# Mutations in a minibinder against a cyanobacterial sigma factor

The target was a sigma-70 family RNA polymerase sigma factor from Cyanophyceae: MNITDRDSNPIDAEVLPLLLEARQYPPGHHKRKQCLSKIIRIIQKSKKLWYEHTPYYEDALQLTWLYFCQNICEEGTGKQFDPDRSSIITWLNQYLKWRLRDFQISKAQYHARFCFPISSTGANQACDAMANLAAPPDIPPILEVTRHWVETDPTGELRGLHILNRPDVNCQVLLLKRIFSDMQWDQISQEFDLPISTLSSFFQRRCMPVVKKFGEQQGFLDHKHP

The starting design was a helical minibinder of 94 residues: MSAAERRYRRERREVKRLAQEALKASGDELERLLDRMQEILVSSRDPYTENLLEVHQQIRVPFLYVPPDSERSKRLLAYAIKKFIRLIDAIDAA

The predicted pose of the binder on its target:
């Protein structure tokens, strides 16, 4: 039962007037910064942001505040926050969980430190320091989701698409070697004793349509340009 | 610094230059630049090669799904390429 979804969420009710005021000012305006700082304090005091005990939690949280600042008032690195589509807590927690998955899978704590020179002093400073760094887009971790799908092939359709009489040369294997092992076509050609043109043509004609279908199902694709 | 480390810094400098060009490129030129970066990294004995290749995959995997001609695709690719450049800068600063 979603009683809080039907009633005004107290956090959203407190945030909405500040958001409407913030949106009246251009990026970087001191009155916008004041409004955003108040919103951040409301969210932090609520203690409703997702928390987990990892060495990279603060880095993921800093990315989340950067995303907040860039996308709360207008479209920035992702879609503009729409209070009619989700609560502000839901919006931020989805992004935060995606960034935590990025860090967990990448195994690169240096990765996080190298990408964001913003000090760990707090969310309010993310809005001040944004000029040199765009927040990650508001999509699931494409690399990690794609790697998992290819590795597990849950429907078997990647393994089921193979070169005639060569079930060992299938879409799962070619994706793993070409994309996730960084092998060039000439190396794959030597390993399987097949011409590069045979491998490349099969990959483009049979494997890539399945990959693009998966990306579409996952929401990785934009709407088409004209 | 050792002769090997001087070579690795030259390699990282070249892939960084290619990444900076990739920020301005689209279509076939972008693909060529990404392939050239991969060639340099795959042939390198630099201890940081595996880290650099992983971030290079973060650039390339979205390219499987989205052509680089939409505004969202451009922002996604730019974010990933800048992340690659920052990693090189951090390695060279250490």

The site on the target combined nonpolar helical residues, including I142, L143, I179, F180, M208 and V211, with charged ones such as R147, R178 and E216. Loops at P137–P140, D182–Q184 and G219–K224 completed it. None of these binders was made or assayed, and all structures and outcomes are predictions.

## Q57R

The first design replaced Q57 in binder helix 3 with arginine. The glutamine's contacts were unknown because the starting design could not be placed reliably on the target. Predicted affinity increased greatly, and this design became the running best.

R57 formed a salt bridge with target D182 and lay against L143 and F180. Arginine's long stem and charged tip probably suited this mixed surface well enough to offset the nearby positive charge of target R147.

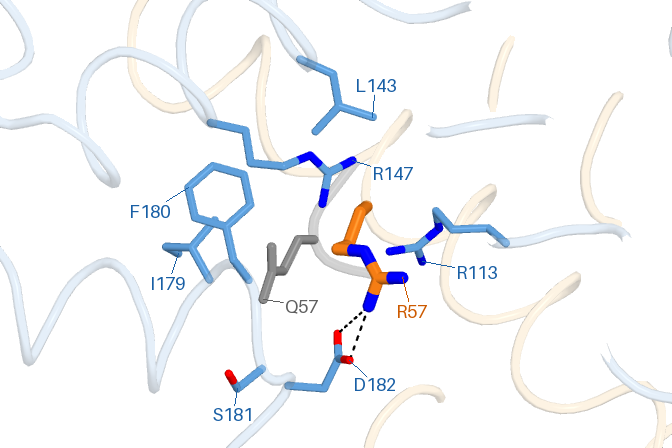
Q57R, with the old side chain gray, the new one orange, and target residues including L143, R147, F180 and D182 blue. Only one of the repeated predictions is pictured each time, with dashes for its possible hydrogen bonds; a bond that most other predictions lack is treated as absent in the text.

## E39N

In binder helix 2, E39 had no consistent target partner before it became asparagine. Predicted affinity was about the same, so the running best stood. N39 hydrogen-bonded to target Q184 in a shifted pose, apparently for little net gain.

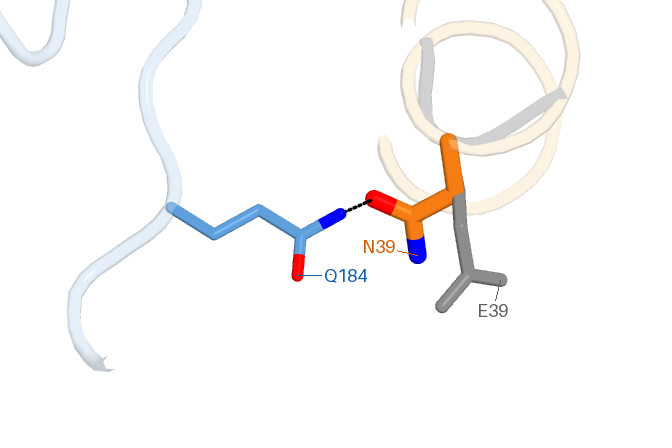
E39N beside target Q184, with the old binder overlaid on the new pose.

## E54W and R75V

Binder E54 in helix 3 and R75 in helix 4, which formed salt bridges with target R147 and E75 respectively, became tryptophan and valine. The calculation strongly disfavored the pair, and it was dropped. The binder no longer had a reliable placement. Losing the bridges was a plausible cause, but this design could not apportion the blame.

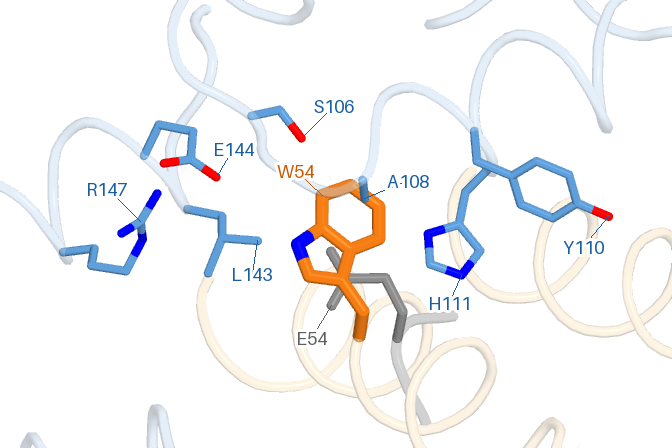
E54W near target Y110, L143, E144 and R147.

## V61W

Tryptophan replaced V61 of helix 3, which rested against target L143, T146 and F180. The design was inferior by the score and was set aside. W61 met target I179 instead, and the binder shifted, rearranging its contacts around target D182. The indole was probably too large for the space valine had filled.

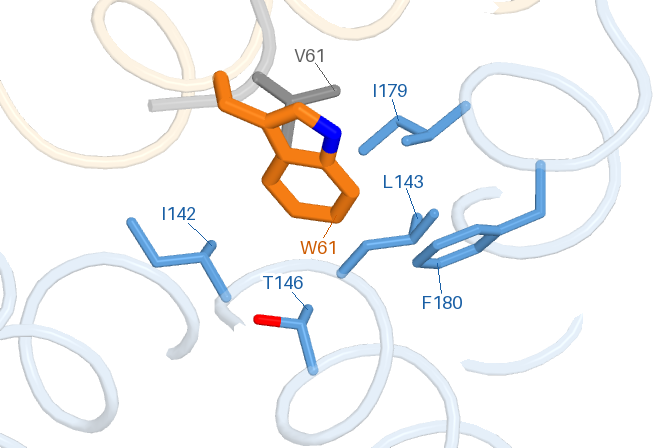
V61W among target I142, L143, T146, I179 and F180.

## R72E

This mutation reversed the charge of R72 in helix 4, which formed salt bridges with target D138 and D222. Predicted affinity decreased sharply, and arginine stayed.

E72 only grazed target L221, and the shifted binder lost contacts from Q38 to target D182 and from Y79 to target P137. A carboxylate was likely repelled by the two acidic loops.

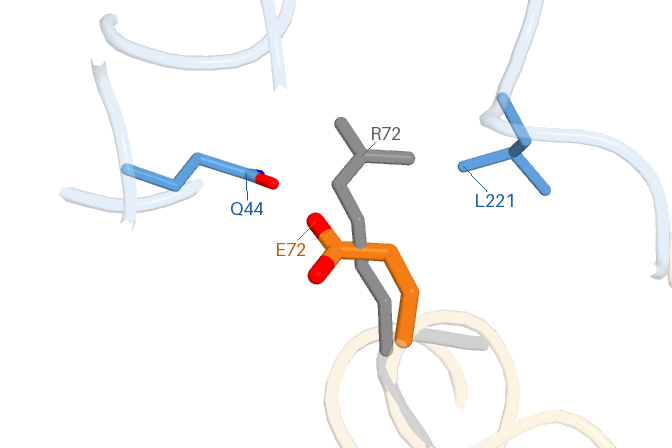
R72E with target Q44 and L221, the old binder overlaid on the new pose.

## P67R

P67, in the loop between binder helices 3 and 4, made no lasting target contact and was changed to arginine. The calculation favored the mutation, which joined Q57R in the running best.

R67 formed a salt bridge with target E216. The backbone of binder L64 gained a hydrogen bond to target K212, and binder Y65 replaced V66 against target L221. Both the new charge pair and a loop freed from proline's constraint may have contributed.

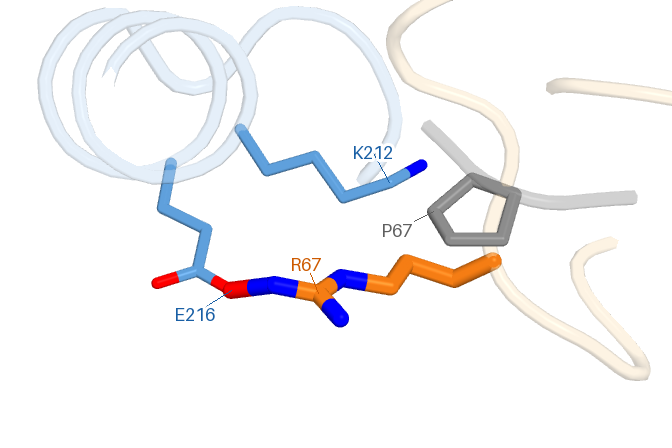
P67R near target K212 and E216.

## L53R and R67K

Binder L53, lying against target D182, became arginine, while R67, paired with target E216, became lysine. Together they were expected to hurt binding, and neither was kept.

R53 formed a salt bridge with target D182, but K67 found no stable partner. The pose moved, separating binder D35 and Q38 from target R178, and binder V61 from target F180. The new bridge apparently did not repay these losses, though the two mutations' effects could not be separated.

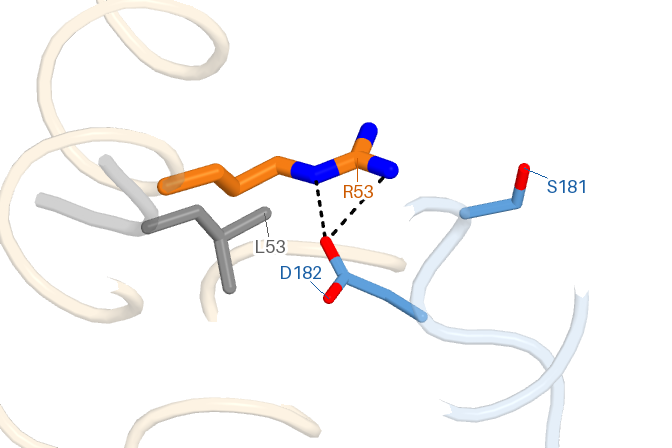
L53R beside target S181 and D182.

## E31W

E31 in helix 2 made only glancing contact with target Q204 before its mutation to tryptophan. The design was far inferior by the score and was discarded. W31 made no persistent contact, and the distant binder R72 lost its contacts with target D138 and L221. These changes did not readily explain so large an effect.

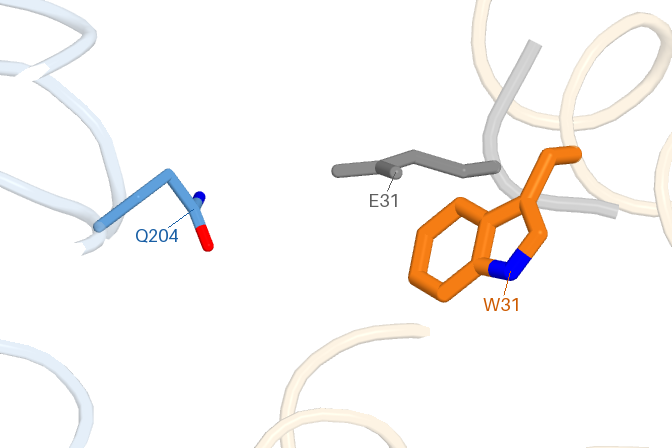
E31W near target Q204.

## L64M and Y65F

At the end of helix 3, L64 became methionine and Y65 became phenylalanine. L64 had contacted target I179, M208 and V211, while Y65 sat among target I142, V211, F214, F220 and their neighbors and hydrogen-bonded to T146. Predicted affinity hardly changed, and the running best was retained.

Both replacements preserved the packing, although F65 lacked the hydrogen bond. Nonpolar bulk therefore seemed to matter more here than the hydroxyl.

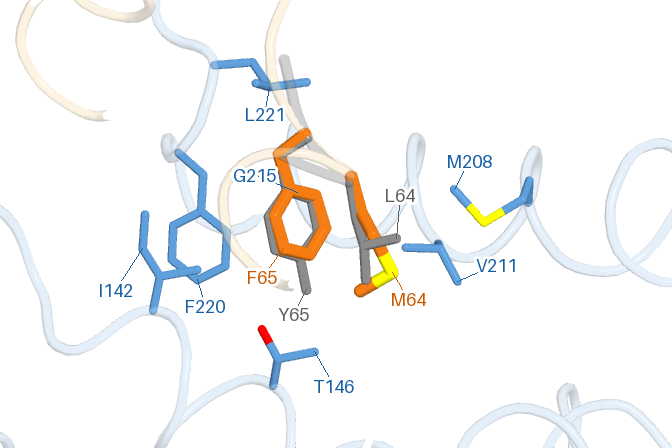
L64M and Y65F among target I142, T146, M208, V211 and F220.

## V55L

Leucine replaced V55, a helix 3 residue that just brushed target Q109. The calculation was essentially indifferent, so valine remained. L55 had no regular target contact, suggesting a position peripheral to the interface.

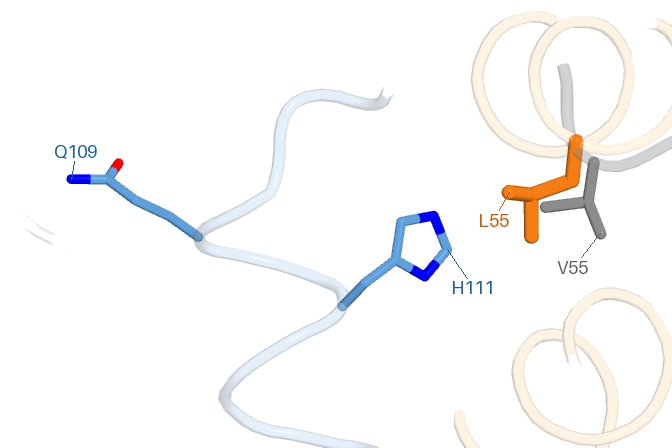
V55L near target Q109 and H111.

## E54W

Tryptophan was next placed at binder position 54 on its own. In the running best, E54 hydrogen-bonded to target Q109 and formed a salt bridge with target R147. The mutation was expected to hurt greatly and was not carried forward.

W54 leaned on target Q109 and Y110 but made neither polar bond. Aromatic packing seemed a poor substitute for the charge pair, and E54W could have sufficed to explain its earlier result alongside R75V.

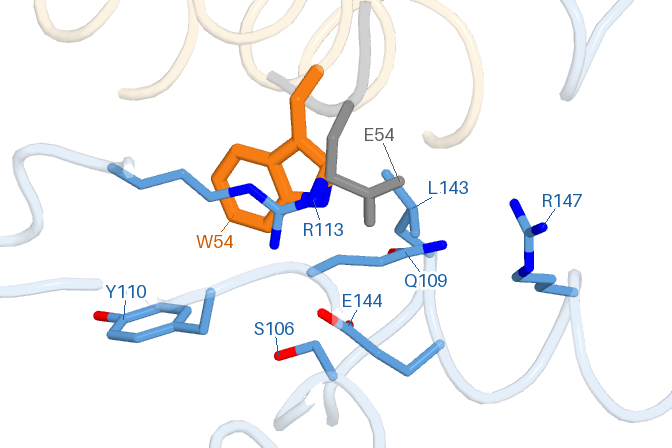
E54W with target Q109, Y110, L143 and R147.

## V61T

Binder V61, nestled among target I142, L143, T146 and F180, became the similarly sized threonine. Predicted affinity decreased, leaving the running best unchanged.

T61 kept the other partners but lost target F180, and its hydroxyl was probably ill suited to this largely nonpolar patch. Taken with V61W, the result suggested that the position needed both small size and hydrophobicity.

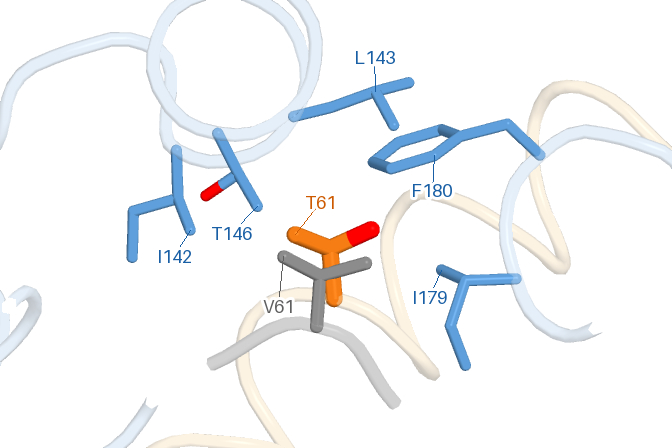
V61T among target I142, L143, T146 and F180.

## E54R and R72I

Arginine replaced binder E54, the partner of target Q109 and R147. Isoleucine replaced binder R72, which touched target I139 and L221 and hydrogen-bonded to the D138 backbone. This combination was strongly disfavored by the calculation and was dropped.

R54 had no dependable contact, I72 only skimmed target F220 and D222, and binder P62, L76 and Y79 lost packing as the pose moved. Repulsion from target R147 and a looser hold on the loops could each have contributed.

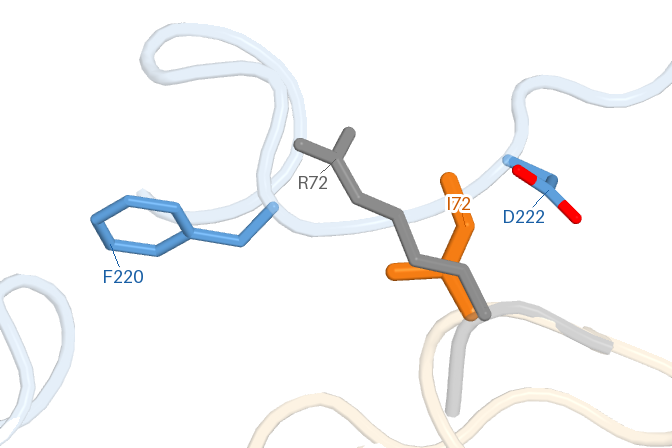
R72I near target F220 and D222, with the old binder overlaid on the new pose.

## R57M

Methionine replaced binder R57, which lay against target F180, close to R147, and formed a salt bridge with D182. By the score the design was inferior, so arginine was kept.

M57 contacted target L143 and F180 in a shifted pose. Because it offered packing without a salt bridge, the charge pair probably supplied part of arginine's advantage.

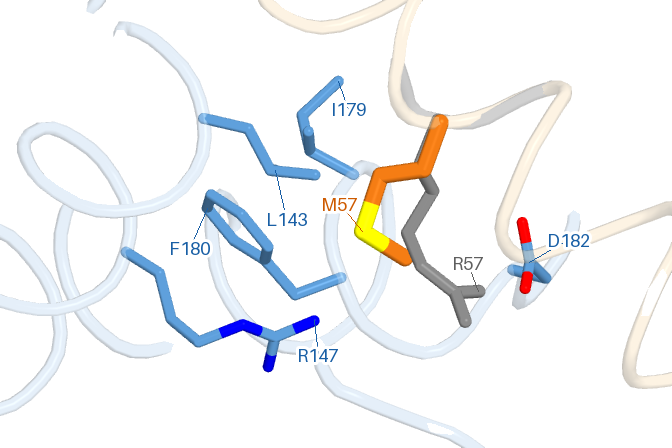
R57M with target L143, R147, F180 and D182, the old binder overlaid on the new pose.

## E39N in the P67R background

Binder E39, now in slight contact with target Q184, was again changed to asparagine. The mutation was expected neither to help nor to hurt and was not adopted. N39 settled against target Q184, a contact that once more seemed to add little.

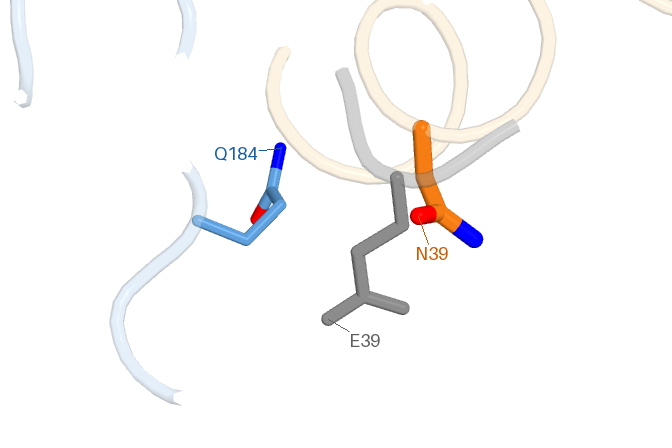
E39N beside target Q184.

## Q58E and P62A

In helix 3, Q58 became glutamate and P62 became alanine. Q58 had lightly touched target S106, Q109 and L143, and P62 had rested on target I142. Predicted affinity increased, and both mutations entered the running best.

E58 lay against target I142 and L143, while A62 scarcely reached I142. In the shifted pose, binder E31 gained a salt bridge with target R178 and binder D35 engaged target Q184, although binder Q38 lost hydrogen bonds. Removing proline may have let the helix seat better, but neither mutation was examined alone.

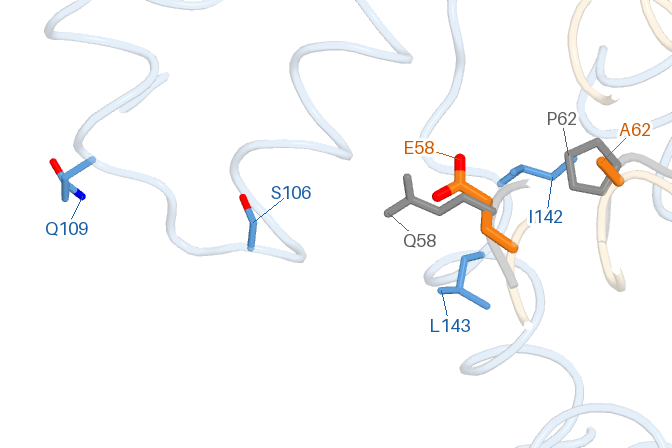
Q58E and P62A with target S106, Q109, I142 and L143.

## L64M

Methionine alone replaced binder L64, which contacted target I179, F203, M208 and V211. The design was about equal by the score, and leucine stayed. M64 traded target F203 for L175 and kept the backbone hydrogen bond to target K212, suggesting that this patch accepted either aliphatic shape.

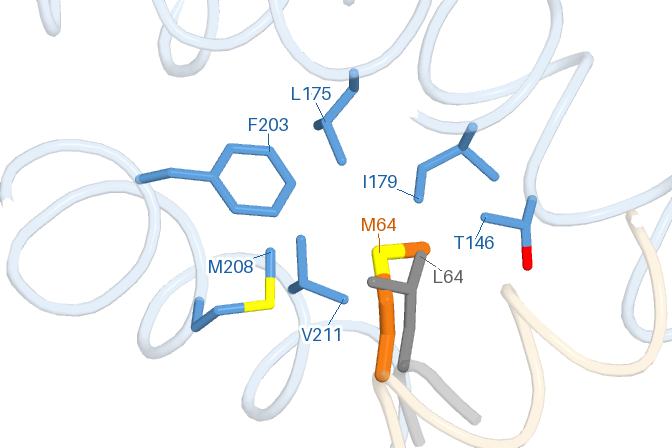
L64M among target L175, I179, F203, M208 and V211.

## E71R and R75F

In helix 4, E71, whose backbone hydrogen-bonded to target D222, became arginine, and R75, paired with target D138, became phenylalanine. The calculation showed no clear preference, and neither was kept.

R71 retained the backbone bond but sat near the like-charged target K79. F75 lay against target I139, and binder R72 lost its salt bridge with target D222. New packing may have balanced the poorer electrostatics.

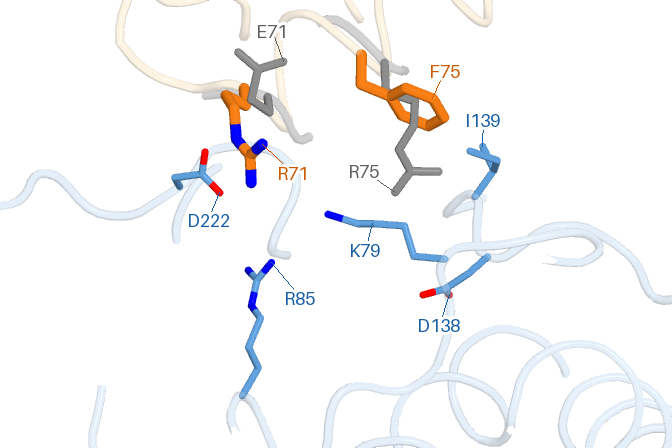
E71R and R75F with target K79, D138, I139 and D222.

## The final design and the target's preferences

The best design overall carried Q57R, Q58E, P62A and P67R: MSAAERRYRRERREVKRLAQEALKASGDELERLLDRMQEILVSSRDPYTENLLEVHREIRVAFLYVRPDSERSKRLLAYAIKKFIRLIDAIDAA

It was far superior to the start by the score, and its interface was predicted with confidence.

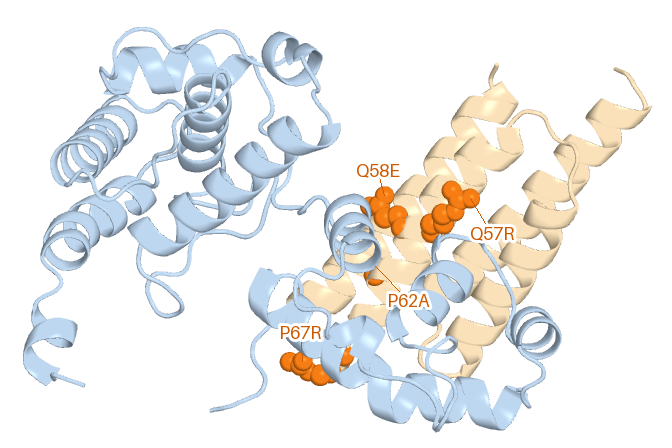
The final complex, with the target pale blue, the binder pale orange and the side chains that differ from the start as orange spheres.

The predictions favored a binder whose helix 3 covered the target's nonpolar surface. Position 61 called for a small hydrophobic residue against target L143 and F180, while 64 accepted leucine or methionine and 65 tyrosine or phenylalanine. E58 and A62 were favored as a pair.

Around this core, the predictions favored complementary charges: binder E54 for target R147, R57 for target D182, R67 for target E216, and R72 beside the target's acidic loops. Binder positions 39 and 55 tolerated the mutations tried, as did 71 and 75 together. The changes to avoid were bulk or polarity at 61, tryptophan at 31 or 54, loss of the positive charge at 57, charge reversal at 72, and the pairs L53R with R67K and E54R with R72I.